User: What is the target?

Model: It is 7,8-dihydroneopterin aldolase from Chitinophagaceae, an enzyme of folate synthesis.

User: The binder is a nanobody, numbered sequentially along its chain.

Target sequence: MLSIHLNNLLFHSFHGLYEEETVLGNDFKVDVTVWHQPARIPVKSLHETINYVTVYELIKKRMETPTLLLETLATTIAQEILATFQQAEKVKISIDKLQPPIPDFHGSVGVEFELKRN

Starting nanobody: QVQLQESGGGVVGPGGSLRLACAFSGRIDRSWDLAWFRQTPGEERDFVAAINEKFNVFSYGDFVEGRFTITRDNAKNTVNLQMNFLKPEDTADYYCAASPKPGELLDYDYWGQGTQVTVSS

Predicted starting complex, target first:
Amino acid sequence: MLSIHLNNLLFHSFHGLYEEETVLGNDFKVDVTVWHQPARIPVKSLHETINYVTVYELIKKRMETPTLLLETLATTIAQEILATFQQAEKVKISIDKLQPPIPDFHGSVGVEFELKRN
Amino acid sequence: QVQLQESGGGVVGPGGSLRLACAFSGRIDRSWDLAWFRQTPGEERDFVAAINEKFNVFSYGDFVEGRFTITRDNAKNTVNLQMNFLKPEDTADYYCAASPKPGELLDYDYWGQGTQVTVSS
């Protein structure tokens, strides 16, 4: 099995429950790991592998759609990756809001979700 | 012209460590996929690890089990493989590879000549 790690994907997006978040947006950090078993090595066609640029574009597109809960965003992205890449066995995703609108808070808040193919 | 040259191979006991380096030259920039593969005689090449600096991507074969780390050193123009807790099963020729097309971590255009790693008691 092979793991592919996409690290420190940075987005400015409009996810959140509060009106300020939907107007001003926030900075988010996304980390994704995808596990798959290549059918053969060496690989002879693109449909036998997972292209990480395609994974990135999938994440980017989803981050452009404002979502109320980070949990929904994380689970939806993980489900879309498994649905798009049939050879993917497992996905782990971490989404952190880097400047949460919490008074006097100096840190980030986020979610982590792991999904395995049934 | 793209050139890749591996070094750092050798003989080590089980549980030992080695650091492989692959010096690269030519038009390799941050957008290229760089990788390590290994091969035992009579077998197909196994994917070990890959890195892409532009996209902040790295990838490992599952037999690595957290024991190896791939890094890129732009000051030295090397891609390195730190290999810890070596097992006899890690005995192989190790090859450096490069591709100008990011995204396909198992498909490479340029290959080095290899360096031998032997793990024996």

Where is the site?

Model: It spans the target's N-terminal strand, around L2 to N7, and a neighbouring stretch of loop and helix from V43 to Y56. Every structure and effect here is a computed prediction, with no experimental confirmation.

User: Each step makes one swap in the parent, the best design so far. What does G103→D do in CDR3?

Model: The modelled interface deteriorates sharply. Glycine makes a backbone hydrogen bond with target Y52, whereas the aspartate variant has no reliable pose. A side chain may crowd this close approach.

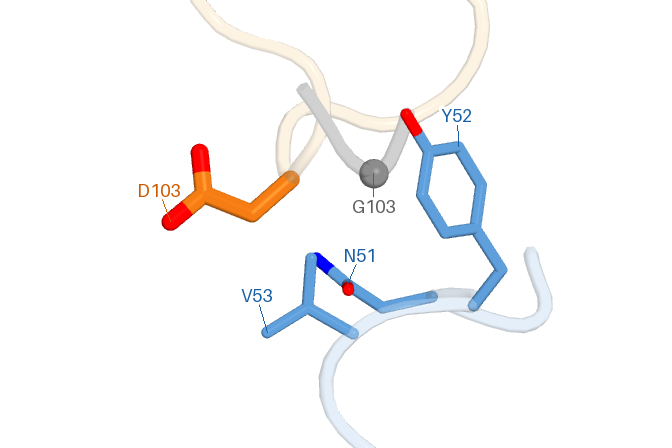
G103→D overlaid on the parent's pose near target N51, Y52 and V53, with the old residue gray, the new one orange and target residues blue. These views use one predicted model apiece and draw its polar contacts as dashes; only those that persist from model to model count as bonds in the text.

User: And F58→S in CDR2?

Model: It is predicted to bind better and becomes the parent. Phenylalanine lies against target H5 and N7. Serine keeps the backbone bond to H5 and hydrogen-bonds to N7, while binder E104 stops packing against target N51. A small polar group seems to suit this polar face of the strand.

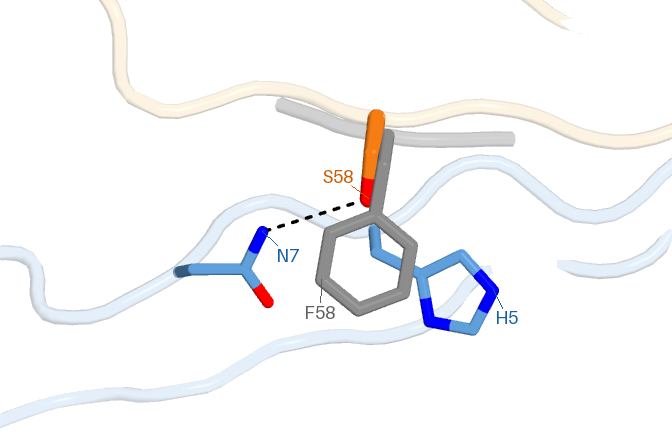
F58→S beside target H5 and N7.

User: What about S59→T, next door?

Model: This is predicted to impair binding severely. Serine hydrogen-bonds to the backbone of target S3. Threonine also has a hydroxyl, yet the model cannot place the variant with confidence, so its extra methyl may not fit.

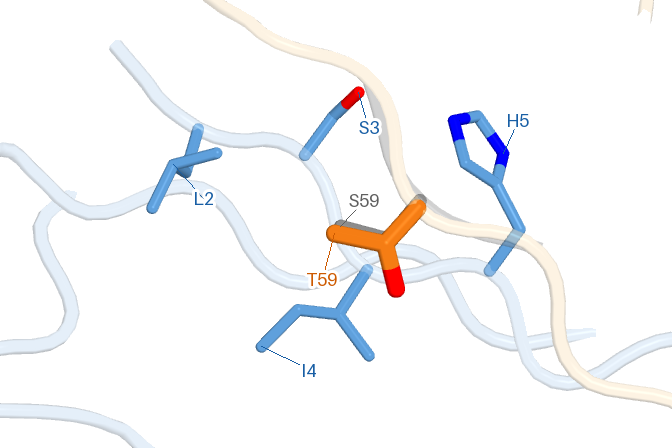
S59→T beside target L2, S3, I4 and H5.

User: How does E104→Y fare in CDR3?

Model: The design is predicted to bind much worse. Glutamate rests against target L46 and hydrogen-bonds to target N51, and with tyrosine no dependable pose emerges. A rigid ring probably cannot reproduce that pairing of a flexible stem and a polar tip.

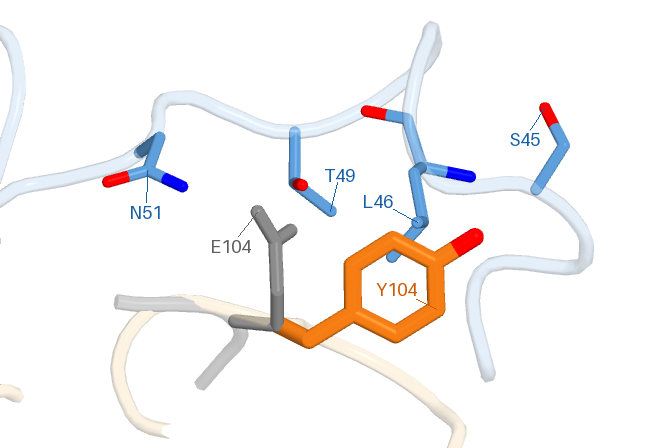
E104→Y overlaid on the parent's pose near target L46, T49 and N51.

User: And D107→A, further along that loop?

Model: The modelled interface is essentially unchanged, so the parent stays. Aspartate has no consistent target contact and alanine only grazes target V43, which suggests a peripheral position.

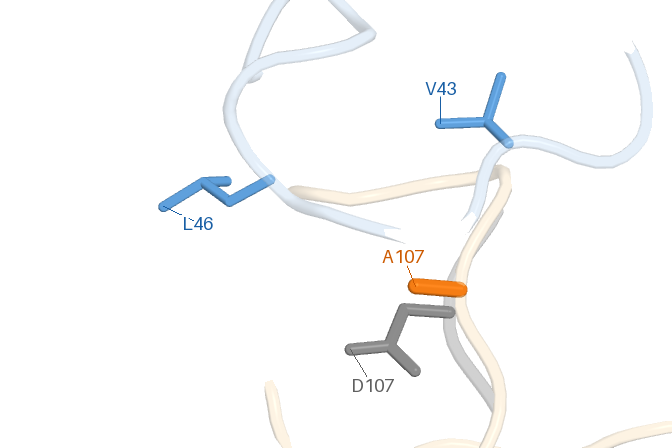
D107→A near target V43 and L46.

User: What happens with L105→A, also in CDR3?

Model: Predicted binding is far worse. Leucine sits against target I4 and Y52, bridging strand and helix, while the alanine variant lacks a trustworthy pose. A lone methyl likely leaves that hydrophobic space unfilled.

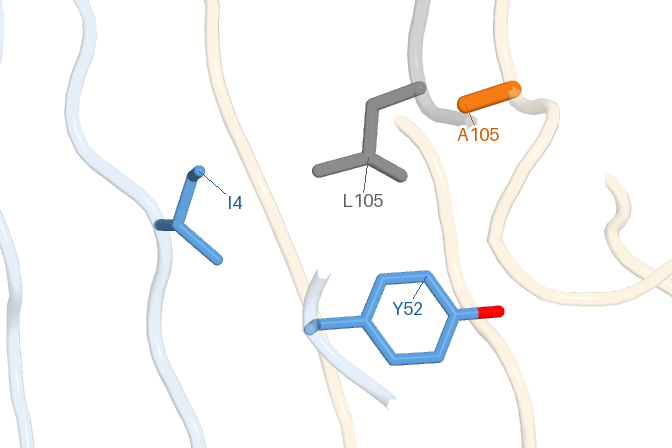
L105→A beside target I4 and Y52.

User: What does V57→E do in CDR2?

Model: It is predicted to impair binding greatly. Valine nestles against target L6 and Y52, and glutamate leaves the placement uncertain. Burying a charge among those side chains is probably costly.

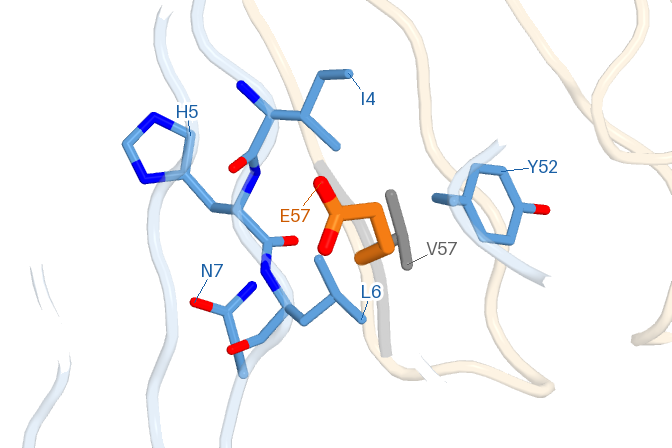
V57→E overlaid on the parent's pose near target I4, L6 and Y52.

User: And S59→A in the same loop?

Model: The modelled interface improves, and this is the new parent. Serine's bond to the target S3 backbone gives way to alanine packing against target I4. Binder P102 also meets target V53, and binder E104 again packs against target N51. Taken with threonine, this suggests that smallness matters more here than a hydroxyl.

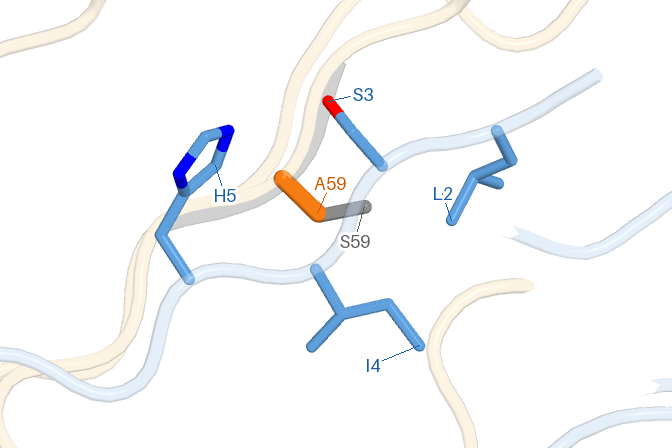
S59→A beside target L2, S3, I4 and H5.

User: What about S58→F, restoring the original residue?

Model: It is predicted to bind worse, so serine stays. Both residues keep the backbone bond to target H5, and the ring adds packing there. However, binder N56 loses a backbone hydrogen bond to target N7, and binder E104 and L106 lose contacts with target T49. The bulk may shift the nanobody's seating.

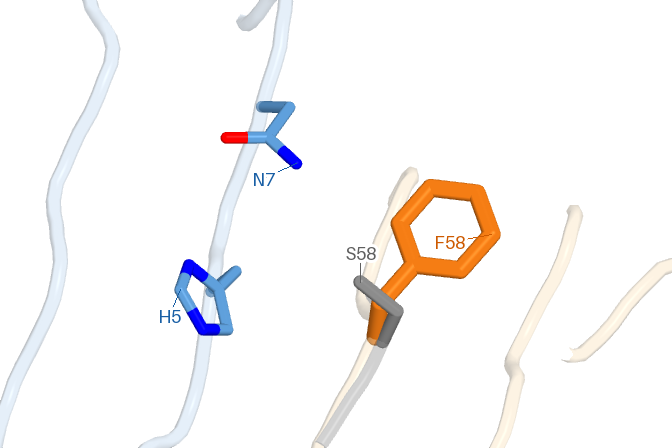
S58→F beside target H5 and N7.

User: How does G103→I fare in CDR3?

Model: The modelled interface deteriorates badly. Where glycine bonds to the target Y52 backbone, isoleucine yields no credible pose. With aspartate behaving alike, space or backbone shape looks more important than charge.

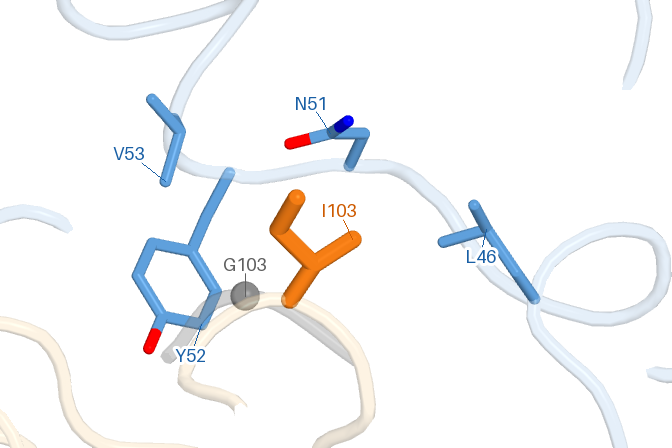
G103→I near target L46, N51, Y52 and V53.

User: And the binder's N52→F, in CDR2?

Model: That swap is predicted to impair binding heavily. Asparagine both touches and hydrogen-bonds to target Y52, whereas the phenylalanine variant cannot be placed reliably. The ring offers no hydrogen bond and may crowd the tyrosine.

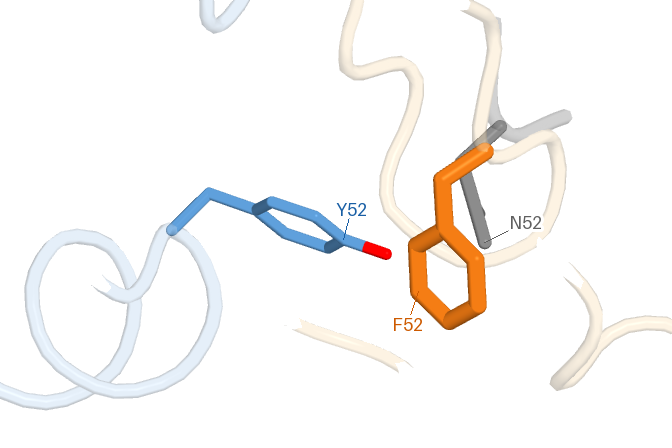
Binder N52→F beside target Y52.

User: What does F55→R do, nearby?

Model: The design is predicted to bind far worse. Phenylalanine covers target Y52, V53 and Y56 on the helix, and arginine gives no settled pose. A flexible, charged chain seems a poor match for that largely nonpolar patch.

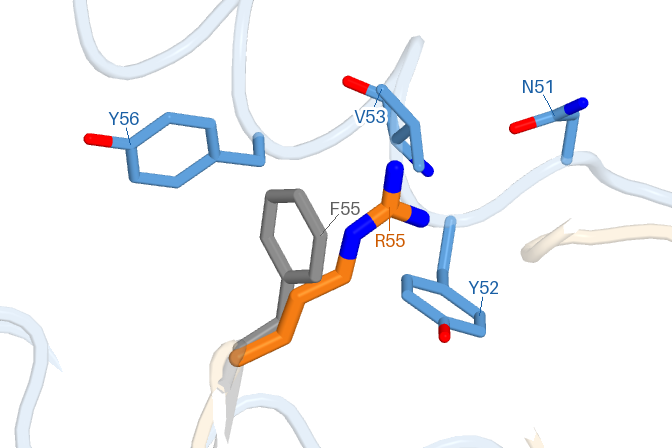
F55→R overlaid on the parent's pose near target Y52, V53 and Y56.

User: What about G103→Y in CDR3?

Model: The modelled interface deteriorates steeply. Tyrosine leans on target N51 and V53, and binder L106 picks up target L2. But glycine's backbone bond to target Y52 disappears, as do binder E104's hydrogen bonds to target T49 and N51. Accommodating a side chain apparently displaces the loop.

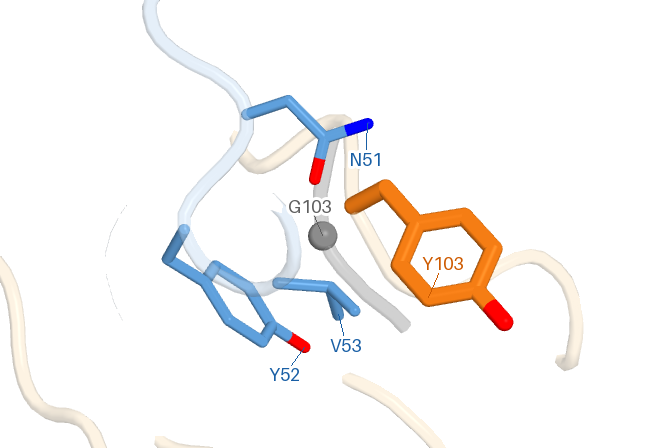
G103→Y beside target N51, Y52 and V53.

User: And the binder's N56→R, in CDR2?

Model: It is predicted to improve binding and becomes the parent. Arginine keeps the backbone bonds and packing with target N7. It trades asparagine's side-chain bond to the N7 backbone for one to the target N8 backbone, and lies against N8 too. That longer reach may outweigh two lost hydrogen bonds, binder D62's backbone bond to target M1 and binder E104's bond to target T49.

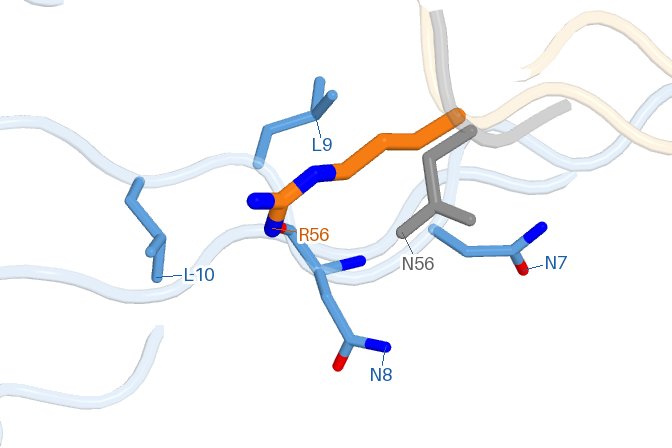
Binder N56→R near target N7, N8, L9 and L10.

User: How does F55→V fare beside it?

Model: Predicted binding becomes much worse. The ring spans target Y52, V53 and Y56, while valine leaves no convincing pose. Alongside arginine, this suggests the patch needs a broad nonpolar surface.

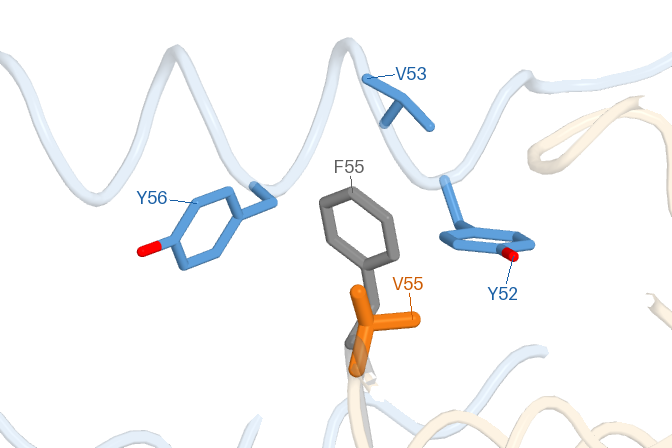
F55→V beside target Y52, V53 and Y56.

User: What happens with L105→R in CDR3?

Model: The modelled interface deteriorates greatly. Arginine still touches target Y52, hydrogen-bonds to target T49 and the I50 backbone, and comes with a new salt bridge between binder E44 and target K44. Yet leucine's contact with target I4 is gone. As with alanine, the likely cost is losing the hydrophobic bridge.

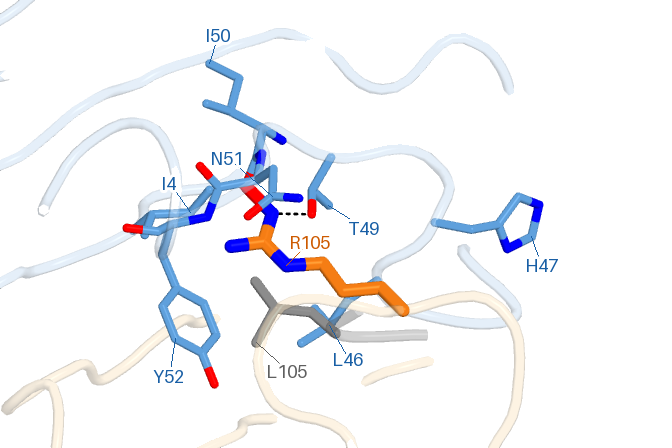
L105→R near target I4, T49, I50 and Y52, with the parent overlaid on the new pose.

User: Which design is best overall?

Model: The one carrying F58→S, S59→A and N56→R, all in CDR2. It is predicted to bind far better than the start, with a confidently modelled interface.

Final nanobody: QVQLQESGGGVVGPGGSLRLACAFSGRIDRSWDLAWFRQTPGEERDFVAAINEKFRVSAYGDFVEGRFTITRDNAKNTVNLQMNFLKPEDTADYYCAASPKPGELLDYDYWGQGTQVTVSS

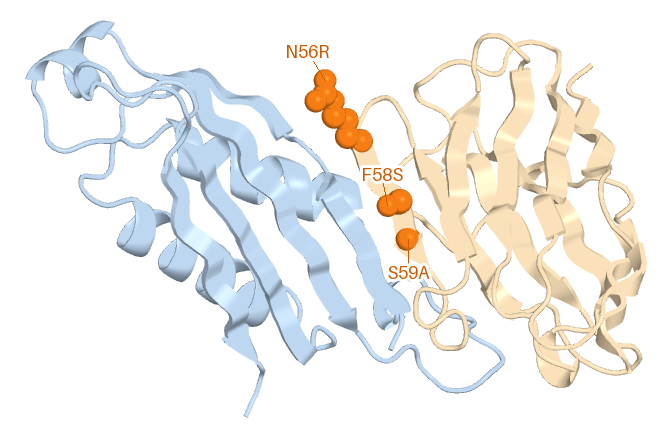
The final complex, with the target pale blue, the nanobody pale orange and the changed side chains as orange spheres.

User: What does this target want from a binder?

Model: The predictions favor backbone pairing along its N-terminal strand, with binder residues 56, 58 and 60 bonding to target N7, H5 and S3. Along that stretch of the binder, they prefer long, polar arginine at 56, nonpolar valine at 57, small, polar serine at 58 and alanine at 59.

Target Y52 is the other anchor, contacted by binder D33, N52, F55, V57, G103 and L105. The modelled interface does best with a hydrogen-bonding residue at binder 52, an aromatic ring at 55, glycine at 103, glutamate at 104 and leucine at 105, while 107 tolerates alanine.

The predictions argue against charge at binder 55, 57 or 105, shrinking 55 or 105, rings at 52, 58 or 104, branching at 59, and adding a side chain at 103.